# Fitting a minibinder to the helical face of a PIN toxin

How can a small protein cover a surface where leucine and isoleucine lie among charged and polar side chains? Burying hydrocarbon is favorable, but each polar group that loses its water needs a new partner. Here a 71-residue minibinder faces that problem on a PIN-family toxin from a Thermodesulfobacteriota toxin-antitoxin system.

Target sequence: MGKKELKVVLDTNVLVSALLFKGELSKLLSLLKQRKCILLFSEETLNEIIRVLHYPKFALTEKEIDYLLQSEILSYAKIVETVLKFNKEVCRDREEQKFLELAVSARADYIISGDKDLLDLKKINKIRILSPNEFLLLLNKTKCCRK

Starting binder: SLAEKMGKKYDELINISFKGFDNSVLYRYLYRTQQGEKPTKEEAKKDAIKSIIKRWDDFLKEVKEELKKLQ

Folding the sequences together gives this model.
Amino acid sequence: MGKKELKVVLDTNVLVSALLFKGELSKLLSLLKQRKCILLFSEETLNEIIRVLHYPKFALTEKEIDYLLQSEILSYAKIVETVLKFNKEVCRDREEQKFLELAVSARADYIISGDKDLLDLKKINKIRILSPNEFLLLLNKTKCCRK
Amino acid sequence: SLAEKMGKKYDELINISFKGFDNSVLYRYLYRTQQGEKPTKEEAKKDAIKSIIKRWDDFLKEVKEELKKLQ
């Protein structure tokens, strides 16, 4: 029995922090690559990370943004083209509902977010919503289980 | 080590070039659309190919420079 590849949705703020800032979150992307997790995007969430990385406050050049996206994300991401929209509100923060819709449509295993409204849901269907720290702890536990 | 560094870069380029090719095309399409353009998917594909070839050229140049250091 081979290992199940985990399908993971990162909210945009988690992704930006992991790409741009040294710390625990920068280890998240490395760990996802090491564990061969599938990083999920929709067109909507991909649009958002492209737009956010271009915000002047990050002071990134076009070349830097292109390199970050291609090298850290797009080379192993899966972009889900058909995402079913919910016909009602599920999350109090309407801006965050696109991550739930993506995760449900792609049958993700986890949503990783720091957003209180998403975290307060705890799960949607069988998809667990975790903070970055909770997810890092989870991944380290599963690696240690086979002693 | 130099071998591990170059191996990682090579694997990344293979993934970008083939496994991630469609992702790169979509990225280029979405980015130009955000800039107010109306690109076709074929135009975005040409952009992606050009960008990927440039990265291979840069990698080959880096490999040649590292080999020259062994002289």
């Amino acid at each position: 029995m081979g290992k199940k590849e985990l399908k993971v949705v990162l909210d945009t703020n988690v992704l930006v922090s992991a790409l741009l800032f040294k710390g625990e979150l920068s280890k998240l992307l490395s760990l996802l690559k090491q564990r061969k997790c599938i990083l999920l995007f929709s067109e909507e969430t991909l649009n958002e990370i492209i737009r956010v990385l271009h915000y002047p406050k990050f002071a990134l050049t076009e070349k830097e943004i292109d390199y970050l996206l291609q090298s850290e994300i797009l080379s192993y991401a899966k972009i889900v083209e058909t995402v079913l929209k919910f016909n009602k509100e599920v999350c109090r923060d309407r801006e965050e509902q696109k991550f739930l819709e993506l995760a449900v449509s792609a049958r993700a295993d986890y949503i990783i977010s720091g957003d209180k409204d998403l975290l307060d849901l705890k799960k949607i269907n069988k998809i667990r919503i975790l903070s970055p720290n909770e997810f890092l702890l989870l991944l380290n536990k599963t690696k240690c289980c086979r002693k | 080590s130099l071998a591990e560094k170059m191996g990682k870069k090579y694997d990344e380029l293979i993934n970008i070039s083939f496994k991630g090719f469609d992702n790169s095309v979509l990225y280029r399409y979405l980015y130009r659309t955000q800039q107010g353009e109306k690109p076709t998917k074929e135009e975005a594909k040409k952009d992606a190919i050009k960008s990927i070839i440039k990265r291979w050229d840069d990698f080959l140049k880096e490999v040649k420079e590292e080999l020259k250091k062994l002289q």

The binder lays its first helix across a mostly helical site, with a little support from its second. All structures and binding effects described here are computed, not measured. Each round mutates the parent sequence, meaning the best design so far, and is compared with it.

## Round 1: What does E12L do?

Result: The variant is predicted to bind far worse. In the parent sequence, Glu12 on the first helix rests against target Ser71 and hydrogen-bonds to it. Leucine cannot make that bond, but the variant has no reliable modelled pose, so the cause is uncertain.

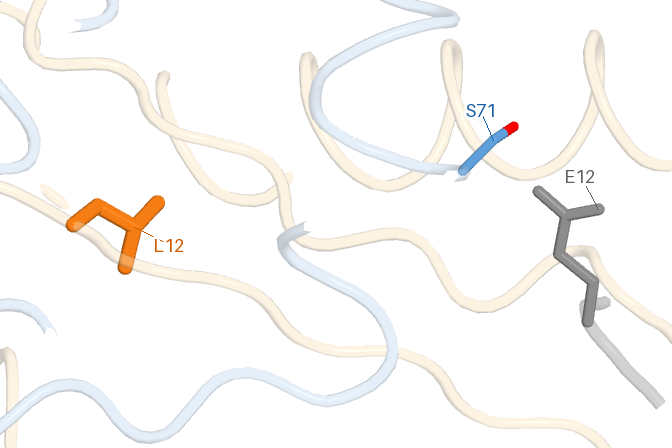
E12L laid onto the parent's pose, with the old side chain gray, the new one orange and target Ser71 blue. These views use one predicted model apiece and draw its polar contacts as dashes; the text counts only contacts that most of the models share.

## Round 2: How does N23H fare?

Result: Predicted affinity falls sharply. Binder Asn23, on the first helix, hydrogen-bonds to the backbone of target Leu74 and Ala77 and touches Leu74 and Ile79. A histidine ring may be unable to match the amide's geometry, though the variant cannot be placed with confidence.

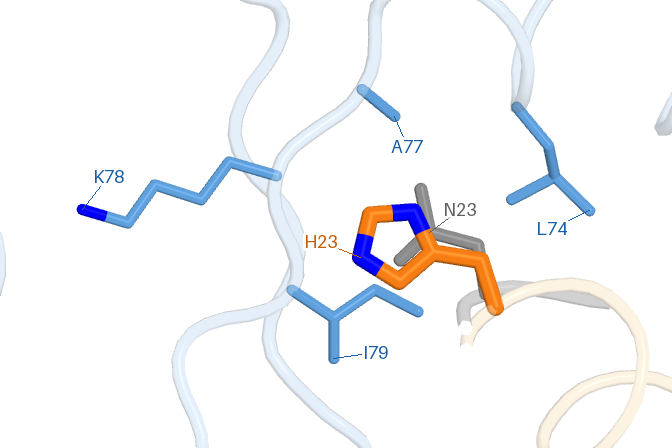
N23H beside target Leu74, Ala77, Lys78 and Ile79.

## Round 3: What follows when Q34E adds a charge?

Result: This is a poorer predicted binder. Gln34, late in the binder's first helix, hydrogen-bonds to both the side chain and backbone of target Asn47. Glutamate stays against target Ile50 and Arg51 and gains a salt bridge to Arg51, but both Asn47 bonds disappear, as does binder Glu12's contact with target Ser71. The charge pair apparently cannot replace an amide that donates hydrogen bonds.

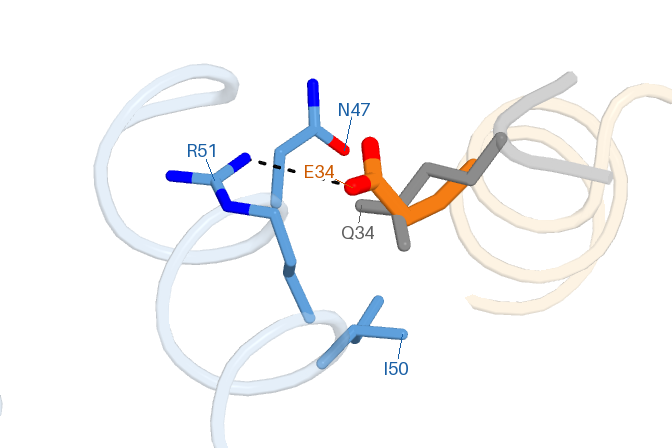
Q34E with target Asn47, Ile50 and Arg51.

## Round 4: What happens with Y27V?

Result: The variant scores far below the parent sequence. Tyr27 reaches from the binder's first helix to target Ile50, Leu69 and Leu74, and hydrogen-bonds to Asp66. No dependable pose emerges with valine, which is probably too short to span this nonpolar patch.

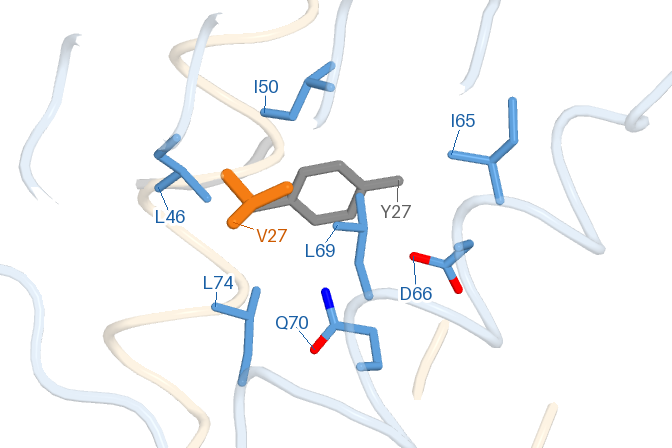
Y27V among target Ile50, Asp66, Leu69 and Leu74.

## Round 5: How does the pair E12L/G20R behave?

Result: It is a much poorer predicted binder. Leucine again removes the group that bonds to target Ser71, while arginine replaces first-helix Gly20, which only grazes target Leu74 and Ser75. There is no trustworthy pose to interpret. E12L alone already causes a large drop, so this round says little about arginine.

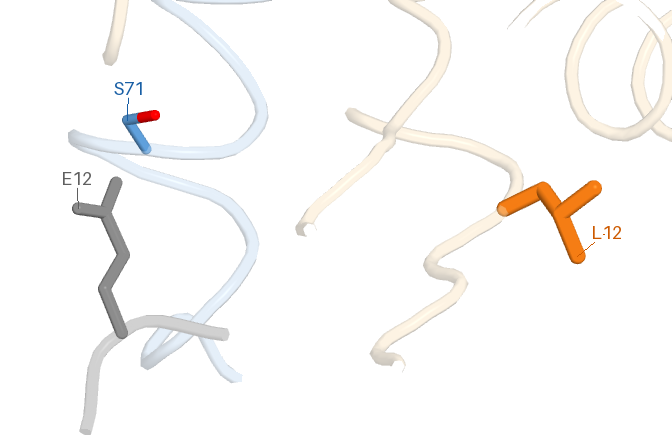
E12L from the double mutant, laid onto the parent's pose beside target Ser71.

## Round 6: What comes of removing a hydroxyl with Y31F?

Result: Predicted affinity falls. Tyr31, on the binder's first helix, lies against target Ile50, His54 and Glu62 and hydrogen-bonds to the last two. Phenylalanine keeps the ring against Ile50 and His54 but makes neither bond, and binder Glu12 and Asn23 each lose a hydrogen bond too. The hydroxyl seems to help seat the helix.

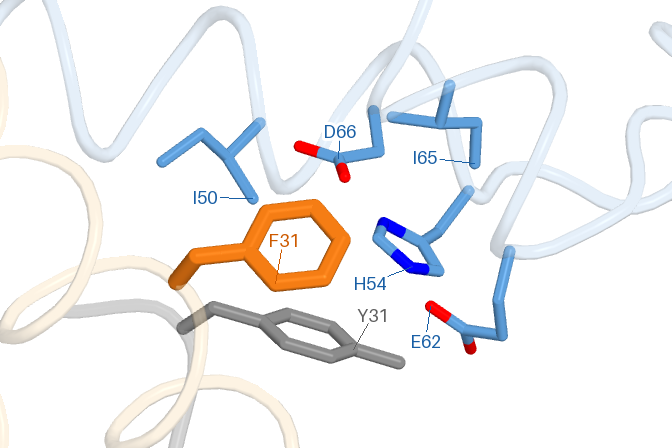
Y31F near target Ile50, His54 and Glu62.

## Round 7: What is the effect of E12Q/I16R?

Result: Predicted binding is about the same, and the parent sequence stays. Binder Gln12 still touches target Ser71 but hydrogen-bonds to Glu72 instead. One turn along, Arg16 keeps isoleucine's contact with target Gln70 and adds a salt bridge to Asp66. Binder Lys8 also pairs with target Glu72, while binder Tyr27 loses its bond to Asp66. These gains and losses may cancel.

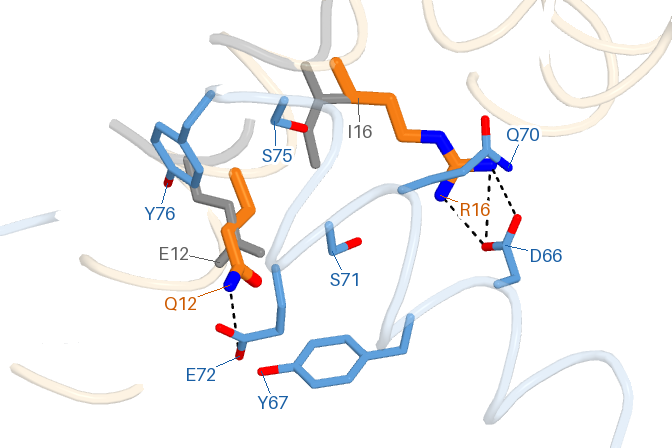
E12Q/I16R with target Asp66, Gln70, Ser71 and Glu72.

## Round 8: Where does E12T lead?

Result: The variant is predicted to bind worse. Threonine still touches target Ser71 but loses the hydrogen bond. Unlike glutamine, it finds no replacement partner, perhaps because its side chain is too short.

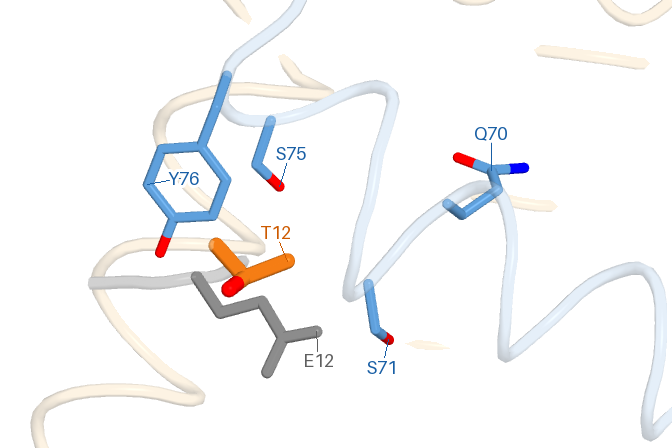
E12T beside target Gln70, Ser71, Ser75 and Tyr76.

## Round 9: How does Y31P compare?

Result: Predicted affinity falls steeply. Proline lacks the ring and hydroxyl with which binder Tyr31 engages target Ile50, His54 and Glu62. It also has no backbone NH and tends to disrupt helices. Either could matter, and no reliable pose is available to separate them.

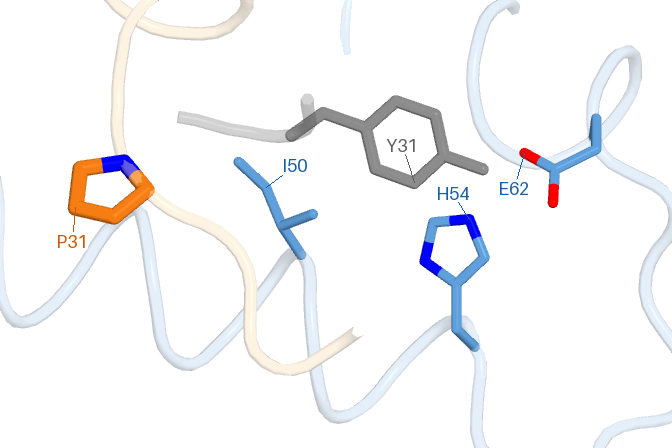
Y31P laid onto the parent's pose, with target Ile50, His54 and Glu62.

## Round 10: What does N23S change?

Result: The variant scores below the parent sequence. Serine keeps contact with target Ile79 but loses both backbone bonds, to Leu74 and Ala77. With histidine also scoring poorly, this position appears to need asparagine's particular reach and shape as well as its polarity.

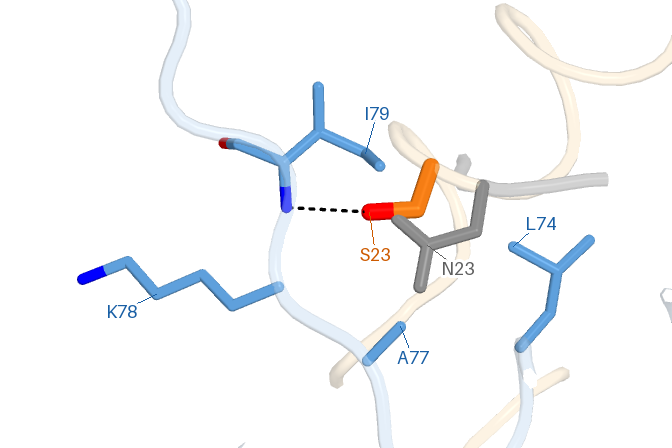
N23S next to target Leu74, Ala77 and Ile79.

## Round 11: How does N15S fare?

Result: Predicted affinity is essentially unchanged, and the mutation is not kept. Asn15, on the binder's first helix, only brushes target Ser75, and serine makes similarly faint contact with Ser75 and Tyr76. There seems to be little to lose or gain in this exchange.

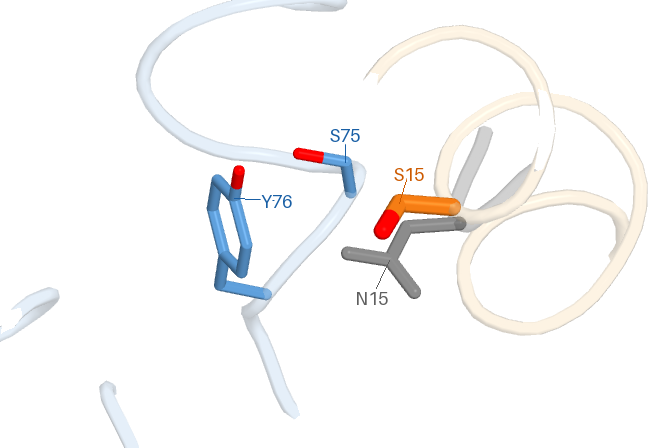
N15S near target Ser75 and Tyr76.

## Round 12: What does G20R do on its own?

Result: It is a better predicted binder and becomes the parent sequence. Where glycine hardly reaches the target, Arg20 lies against target Ser75 and Tyr76 and hydrogen-bonds to the Tyr76 backbone. Nearby, binder Asn15 gains a bond to the backbone of target Ser75, and binder Ile16 meets target Leu74. The long side chain probably fills unused space, and replacing flexible glycine may also steady the helix.

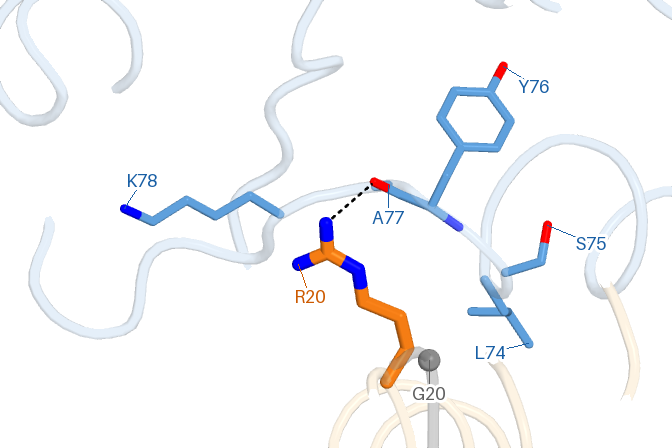
G20R with target Leu74, Ser75 and Tyr76.

## Round 13: What comes of the isomer swap I16L?

Result: Predicted affinity rises, and I16L joins G20R in the parent sequence. Binder Ile16 by now touches target Leu74 and Ser75, and leucine keeps both while also reaching Gln70. Branching farther from the backbone may fit this surface more closely, and leucine generally suits helices better than isoleucine.

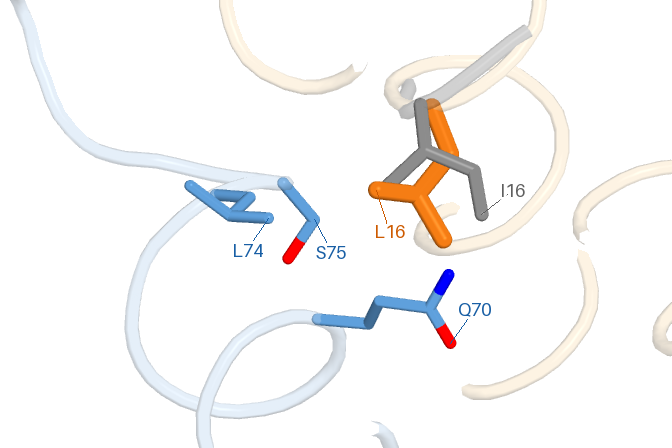
I16L beside target Gln70, Leu74 and Ser75.

## Round 14: What does E12L do in this background?

Result: The variant scores about level with the parent sequence, which keeps Glu12. Leucine touches target Ser71 and Ser75 as glutamate does, without the hydrogen bond to Ser71. This variant differs from that of round 5 only by I16L, which suggests that packing around Leu16 makes the bond dispensable.

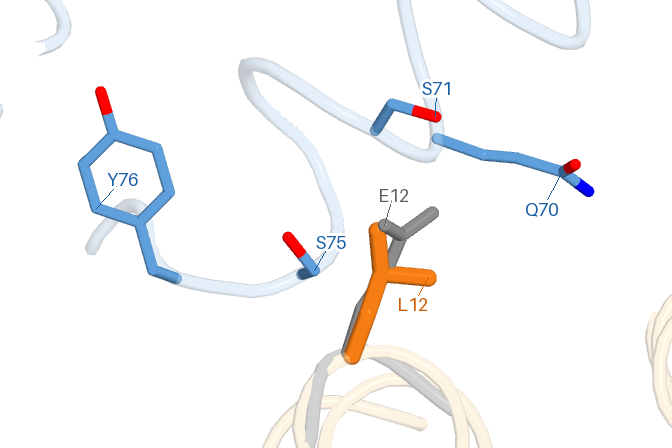
E12L with target Gln70, Ser71, Ser75 and Tyr76.

## Round 15: What happens with Y27H/R28K?

Result: The pair is predicted to bind better, and both mutations are carried forward. Binder His27 keeps a ring against target Ile50, Leu69 and Leu74 but gives up tyrosine's contact with Asp66. Its neighbor Lys28 retains the salt bridge that Arg28 makes to target Asp66. Covering the patch thus seems more important than tyrosine's hydrogen bond. The contacts do not explain the gain, and neither mutation can be credited alone.

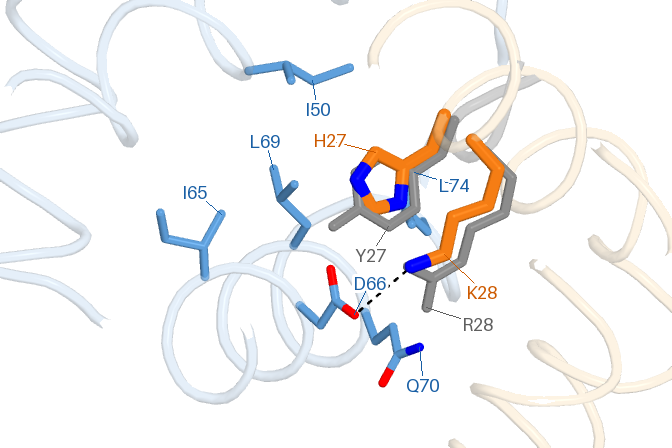
Y27H/R28K among target Ile50, Asp66, Leu69 and Leu74.

## Round 16: What follows when K54Q removes a charge?

Result: Predicted binding holds steady, and the parent sequence is retained. Lys54, on the binder's second helix, sits near target Lys63, another positive charge. Glutamine removes that pairing but makes no persistent target contact. Any repulsion is probably weak, perhaps screened by water.

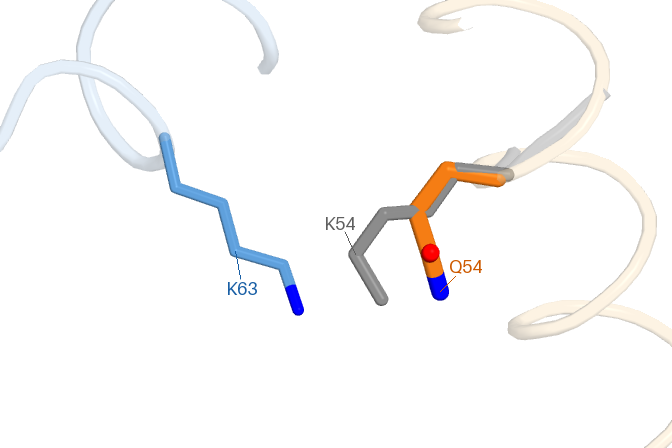
K54Q and target Lys63.

## Round 17: How does L30R compare?

Result: The variant is predicted to bind far worse. Leu30, on the binder's first helix, nestles against target Glu43, Leu46, Asn47 and Ile50. Although Glu43 offers an opposite charge, arginine would probably force a bulky charged group against the nonpolar Leu46 and Ile50. No reliable pose is available to confirm this.

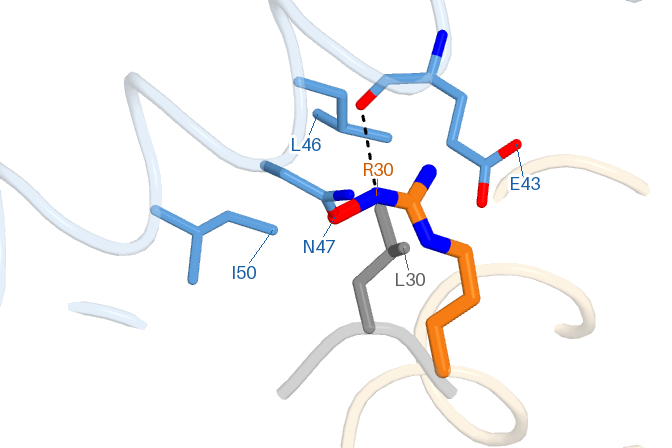
L30R with target Glu43, Leu46, Asn47 and Ile50.

## What does this target want from a binder?

The best design overall carries I16L/G20R/Y27H/R28K. It is a far better predicted binder than the starting design, and its interface is modelled with confidence.

Final binder: SLAEKMGKKYDELINLSFKRFDNSVLHKYLYRTQQGEKPTKEEAKKDAIKSIIKRWDDFLKEVKEELKKLQ

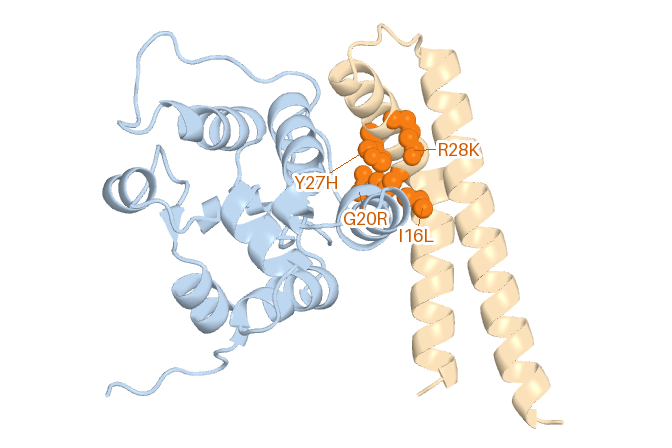
The whole final complex, with the target pale blue, the binder pale orange and side chains that differ from the start as orange spheres.

The predictions favor a helix that covers the target's nonpolar strip of Leu46, Ile50, Leu69, Leu74 and Ile79. On the binder, that means leucine at 16 and 30 and a ring at 27, with the untested Leu26 alongside. Histidine at 27 is favored when combined with lysine at 28, whose positive charge faces target Asp66. Arginine is preferred to glycine at binder position 20, although in the final model it keeps only its packing against target Ser75.

Around the strip, the predictions favor well-matched polar groups on the binder: Asn23 for the backbone of target Leu74 and Ala77, Tyr31 for target Glu62, and Gln34 for target Asn47. Binder positions 15 and 54 tolerate the polar replacements tried, while position 12 accepts leucine only in the background containing both Leu16 and Arg20.

The modelled outcomes argue against a short side chain at binder position 27, arginine at 30, proline or loss of the hydroxyl at 31, and replacement of the amides at 23 and 34.